# Editing a minibinder against THEM4

The target is acyl-coenzyme A thioesterase THEM4 from Bacteroidota, possibly a single domain of it.

Target sequence: MFDEVLNVSGNERMKVINPYNKLDAHLCFGCSHKNPIGLNLSFELHDESIIAHWKPDERYQGFHQVLHGGIIATLLDEVAGWVVQVICKTSGVTSELSVKYHKPVYTNEKELRLEAKILQYRSKIVDIEAKLVNSEGVVCSTAVVSYYLFSEQIAKEKFYYPGSEAFLP

Starting binder: GVLSKDELVAMLRDILEEGGSSLVPIIAFDVDNQADNPGVSEDDVNATFDTVRREVAASRELLRRADELERAFKAHRAQ

Predicted structure:
């Protein structure tokens, strides 16, 4: 539905391109489609938020039928990291990840929604708020993720950052 | 004269470690790479040292040392 309905509401939801998928060695646990055990996330940009949709799987359970809290943390960090690349237009590294678990997330959910946006800048640190919403619209977990941002020049030189143009059509 | 890159990075680590920052390895990596990279703008350098100051803001002495470090770093880059 989402990939064929990017224009369904008349809203300007833009598919985010993952330019790292062209790299042979790219096996990111969160977003590489080449990682056979990865989460295989894809992203959209809408109203200065990065959005992802994800279907849970019994293989990621912690307690019986409950999605592992570490997987929830990974989902929130990944969607927040894509705010850095697409909106902050550089590479960064996670300096802090703070997750609050409000409601359990069950592994039989049909689909989860991840959303992240910039909360504030503190010089070269950006704080990003992120949330995980279940198929009933309940906010189950929230996070504030802090990233240390490199200059674009260092991001290109040291982190394969391809330039902000590479992420949008 | 002008401090070497290794001396500047050591000074940076001392300031951040004494200030209790968890960002020491990250900021040190960034500063080490900025010292040798003419593509890094003055605005980017300024933002980096603003970040160092925020990390040690509870200590006036560490803020003074961060000011000294920034001046020495910019003198190094000007070589």

All structures and binding outcomes here come from computation, and none has been measured.

## D30I, N37S and V40Q

The parent sequence, meaning the best design so far, is initially the starting binder. Its Asp30 forms a salt bridge with target Lys124, hydrogen-bonds to Tyr148 and rests against Tyr148 and Phe150. In a binder loop, Asn37 hydrogen-bonds to target Glu157, and Val40 touches target Ile154.

The mutant ranks far lower and cannot be placed reliably on the target. Isoleucine cannot make aspartate's polar bonds, a plausible cause, though the loop edits may contribute.

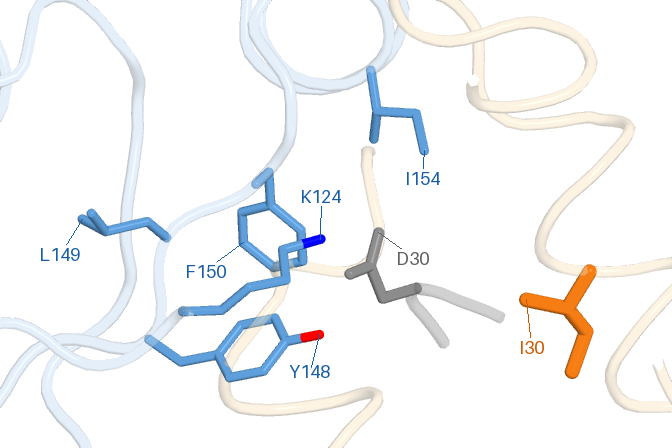
D30I overlaid on the parent pose near target Lys124, Tyr148 and Phe150, with the old side chain gray, the new one orange and target residues blue. Only one of the repeated predictions is pictured each time, with dashes for its possible hydrogen bonds; the text goes by what most predictions agree on, which may be fewer bonds.

## I26M and T48S

Binder Ile26, in helix 2, lies against target Val93 and Tyr148, while Thr48 in binder helix 3 hydrogen-bonds to target Lys124. Predicted affinity decreases sharply, and the binding geometry becomes uncertain. Both edits preserve general chemistry, so the branched shape of either original residue may matter.

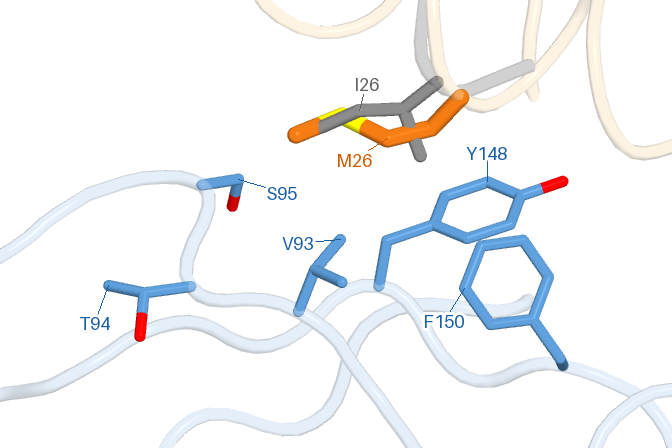
I26M beside target Val93, Ser95, Tyr148 and Phe150.

## D30N and D50E

Binder Asp30 pairs with target Lys124, whereas binder Asp50 only grazes target Ser123. The calculation strongly disfavors this mutant and finds no dependable placement. Asparagine keeps aspartate's size and can hydrogen-bond, which suggests that the missing charge matters, although D50E is not excluded.

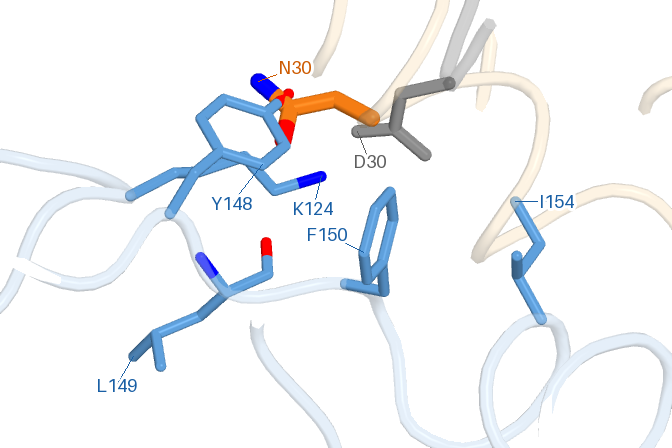
D30N superimposed on the parent pose, with target Lys124, Tyr148 and Phe150.

## L23F, I26V and D44L

The binder's loop residue Leu23 touches target Ile125, its Ile26 meets target Val93 and Tyr148, and its Asp44 meets target Ser151. This mutant underperforms badly in silico, with no trustworthy complex. A bulkier ring, a shortened hydrophobic side chain and a nonpolar group beside serine could each spoil the fit.

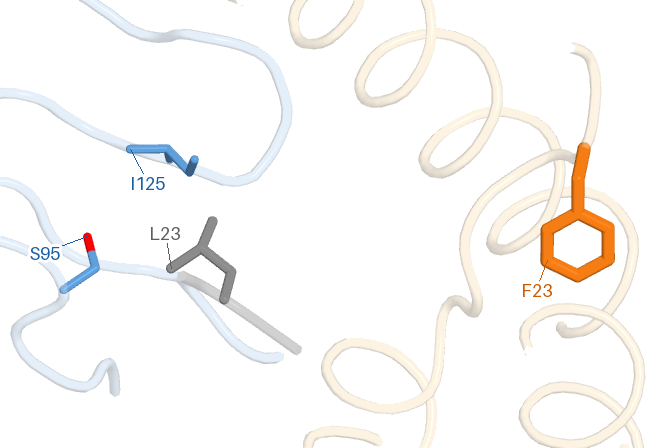
L23F laid over the parent pose near target Ser95 and Ile125.

## I27M, N33S and R54E

In binder helix 2, Ile27 contacts target Tyr148, and Asn33 touches target Ile154 and Lys158, hydrogen-bonding to the latter. Binder Arg54 lies against target Arg122 and hydrogen-bonds to Ser123.

The combination is predicted to be very harmful. Met27 still meets Tyr148, Ser33 keeps only Ile154, and Glu54 keeps only the bond to Ser123. Either the lost contacts or methionine's flexibility might be responsible; this mutant alone cannot separate them.

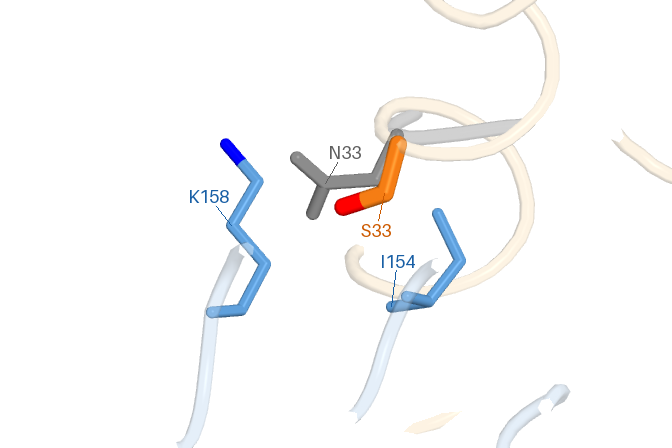
N33S with target Ile154 and Lys158.

## D30I and T51E

Both binder positions engage target Lys124: Asp30 pairs with its charge, and Thr51 hydrogen-bonds to its backbone while touching target Ile125. The mutant ranks far below the parent sequence, and its placement is unresolved. Isoleucine cannot keep the salt bridge, and glutamate is probably a poor substitute for a short hydroxyl side chain close to the backbone.

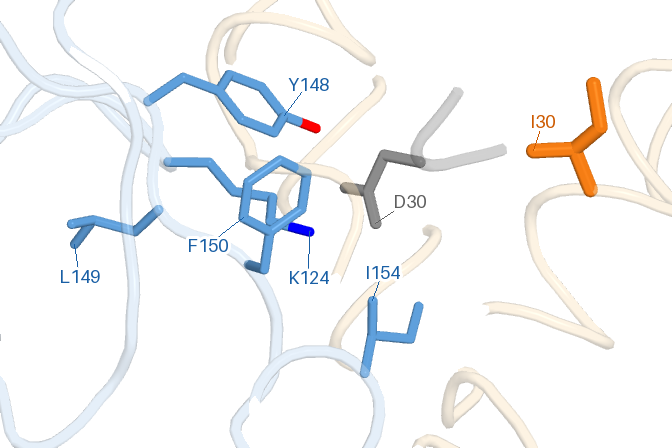
D30I mapped onto the parent pose among target Lys124, Tyr148 and Phe150.

## F29L and D30N

Binder Phe29 nestles among target Phe150, Lys158 and Phe159, beside the salt bridge from binder Asp30 to target Lys124. A large decrease in predicted affinity follows, without a reliable bound structure. Losing the aromatic ring, the charge or both may explain it.

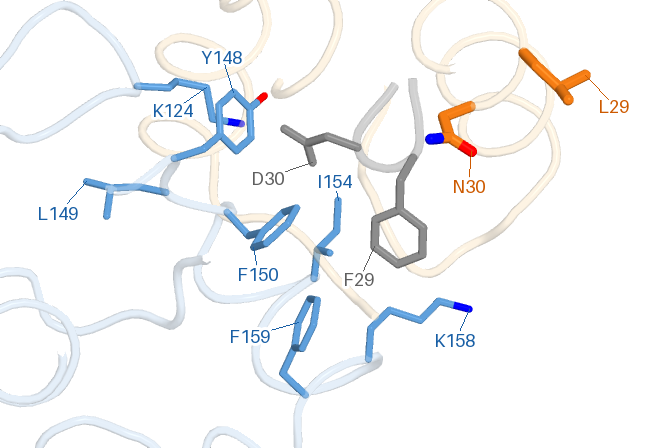
F29L and D30N overlaid on the parent pose, with target Lys124, Tyr148, Phe150, Lys158 and Phe159.

## N33S, R54E and F73L

Binder Asn33 contacts target Ile154 and Lys158, and binder Arg54 contacts target Arg122 and Ser123. Phe73, in binder helix 4, makes no persistent target contact.

This mutant ranks higher and becomes the parent sequence. Ser33 retains Ile154, Glu54 retains the bond to Ser123, and binder Thr51 loses its packing against target Ile125. The contacts do not explain the gain, though glutamate may suit the positive charge around target Arg122 and Lys124. N33S and R54E also appeared in the much poorer I27M mutant, so the contrast suggests that I27M hurts, F73L helps, or both.

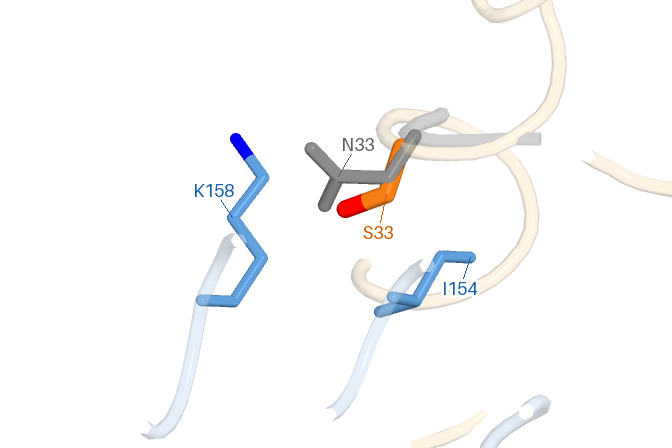
N33S next to target Ile154 and Lys158.

## D44S, A47L and E54K

Along binder helix 3, Asp44, Ala47 and Glu54 contact target Ser151, Lys124 and Ser123, respectively. These edits are heavily disfavored by the calculation, leaving the binder's position uncertain. Leucine may crowd Lys124, and the new lysine may be repelled by this basic stretch of the target.

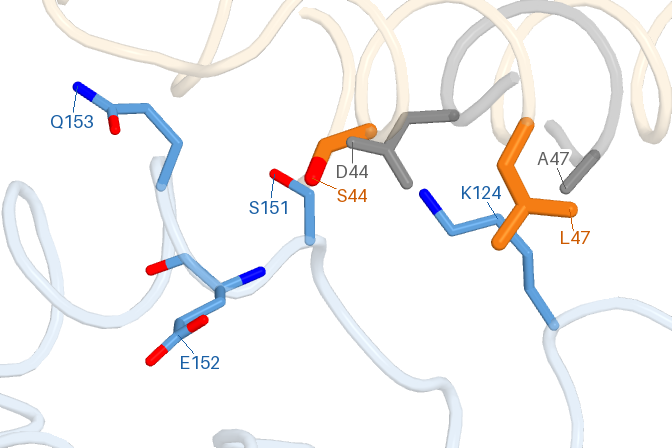
D44S and A47L superimposed on the parent pose near target Lys124, Ser151, Glu152 and Gln153.

## F29M, D30L and E54T

In the binder, Phe29 meets target Phe150, Lys158 and Phe159, Asp30 bonds to target Lys124 and Tyr148, and Glu54 bonds to target Ser123. Predicted affinity falls steeply, and no convincing arrangement emerges. Like the earlier Asp30 replacements, leucine removes the negative charge, a likely shared cause, although the accompanying edits may add to the loss.

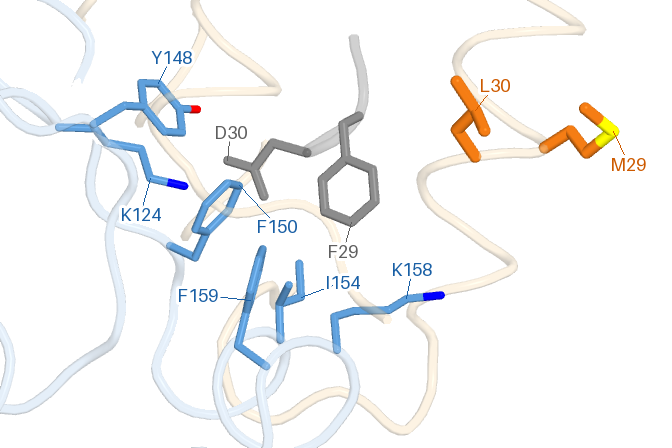
D30L and F29M laid over the parent pose, with target Lys124, Tyr148, Phe150 and Phe159.

## S33D and D67T

Binder Ser33 touches target Ile154, while Asp67 in binder helix 4 has no lasting target contact. The mutant ranks much lower.

Even so, Asp33 keeps Ile154 and gains a salt bridge with target Lys158. Binder Leu23 now reaches target Tyr148 and binder Thr51 regains target Ile125, but binder Phe29 loses Lys158. The new bridge may draw that lysine off the ring, or D67T may weaken its helix. Added contacts need not improve a prediction.

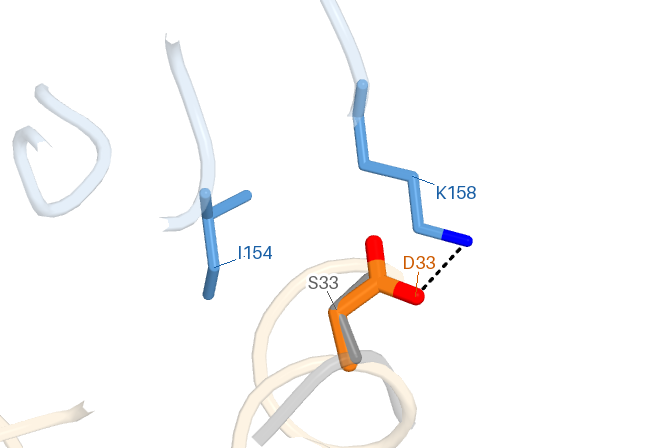
S33D alongside target Ile154 and Lys158.

## I26A and D50N

In the current parent sequence, Ile26 covers target Val93, Ser95 and Tyr148, and binder Asp50 just brushes target Ser123. The pair is predicted to be highly harmful, with no dependable binding mode. Alanine probably leaves this largely hydrophobic patch underfilled, though D50N's share is unknown.

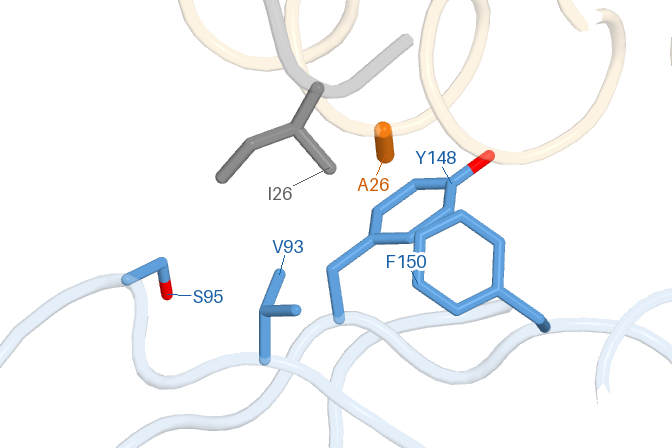
I26A mapped onto the parent pose near target Val93, Ser95, Tyr148 and Phe150.

## I26K and F29L

Binder Ile26 sits against target Val93, Ser95 and Tyr148; a helical turn away, binder Phe29 meets target Phe150, Lys158 and Phe159. In silico, the mutant greatly underperforms the parent sequence, and its orientation is in doubt. Burying lysine's charge would likely be costly, and leucine offers the target's rings less surface than phenylalanine.

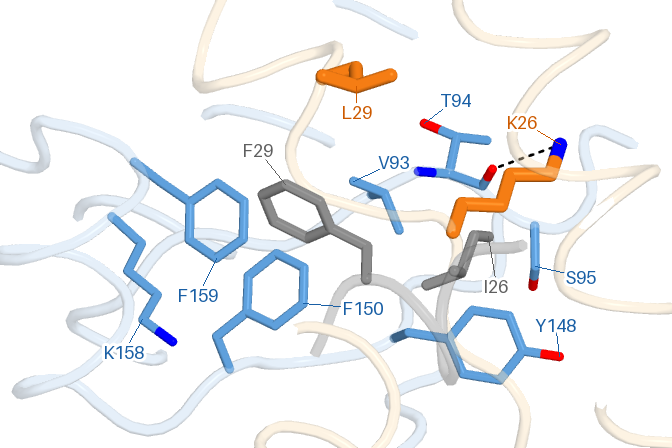
I26K and F29L with target Val93, Ser95, Tyr148, Phe150, Lys158 and Phe159.

## M11E and D32A

Neither Met11 in binder helix 1 nor Asp32 in binder helix 2 contacts the target consistently. The calculation favors this mutant, which becomes the parent sequence. Glu11 and Ala32 also stay off the interface, so contacts offer no explanation. Alanine may stabilize the helix carrying Phe29 and Asp30, but neither edit is tested alone.

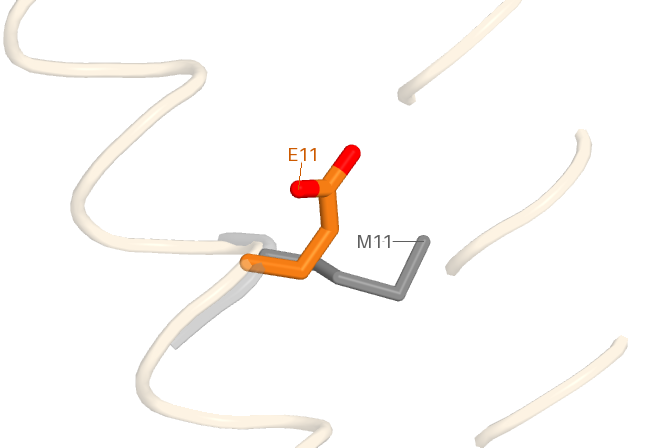
M11E, with no target residue close enough to draw.

## P25N and A58K

Binder Pro25, in helix 2, and Ala58, in a loop, both lack steady target contacts. Predicted affinity decreases greatly. The replacements make no steady contacts either, so any cause is presumably indirect, perhaps a change in the binder's fold.

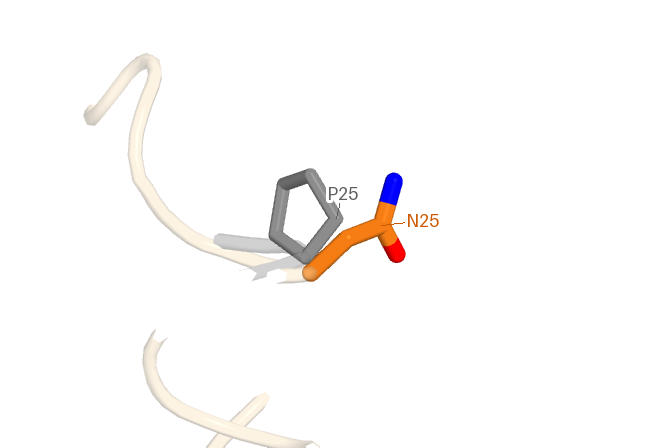
P25N, with no target residue within drawing range.

## L12V and P25N

Leu12 in binder helix 1, like Pro25, has no regular partner on the target. Together the edits are predicted to be harmless, ranking about level with the parent sequence, which is kept. Neither new residue gains a contact. Since P25N is tolerated here, A58K is the likelier cause of the preceding loss, unless L12V compensates.

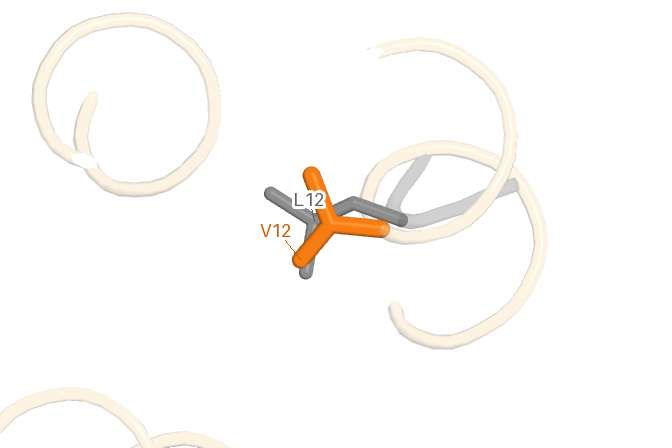
L12V, with no target residue near enough to show.

## The resulting design

The best design carries M11E, D32A, N33S, R54E and F73L. It ranks far higher than the starting binder, and its interface is predicted with confidence.

Final binder: GVLSKDELVAELRDILEEGGSSLVPIIAFDVASQADNPGVSEDDVNATFDTVREEVAASRELLRRADELERALKAHRAQ

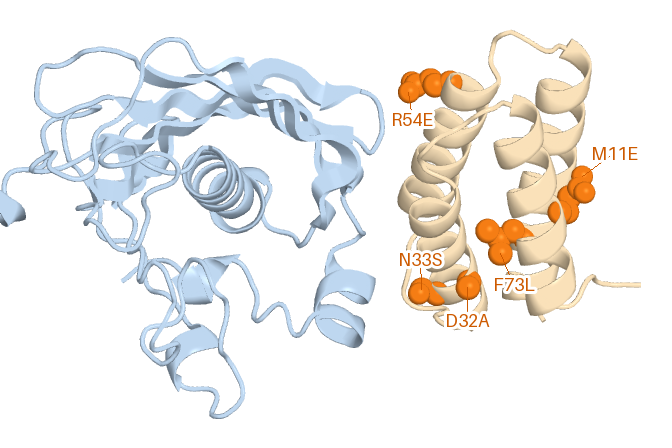
The whole final complex, with the target pale blue, the binder pale orange and side chains that differ from the start as orange spheres.

The predictions favor a binder whose helix 2 combines hydrophobic packing with a well-placed negative charge. That means isoleucines at 26 and 27 against target Tyr148, with Ile26 also covering target Val93 and Ser95, and an aromatic Phe29 against target Phe150, Lys158 and Phe159. Binder Asp30 supplies the charge, bonding to target Lys124 and Tyr148.

On helix 3, the favored design has a small Ala47 and hydrogen-bonding Thr48 and Thr51 at target Lys124, Asp44 beside target Ser151, and Glu54 bonded to target Ser123. Binder Ser33 and Val40 rest against target Ile154, and binder Asn37 bonds to target Glu157.

Because edits came in groups, rules for single positions remain inferences. The predictions argue most consistently against neutralizing binder Asp30, replacing Ile26 or removing Phe29's ring, and more tentatively against methionine at 27, aspartate at 33, bulk at 47 and lysine at 54 or 58. They favor preserving the central contacts while exploring the rim and positions outside the interface.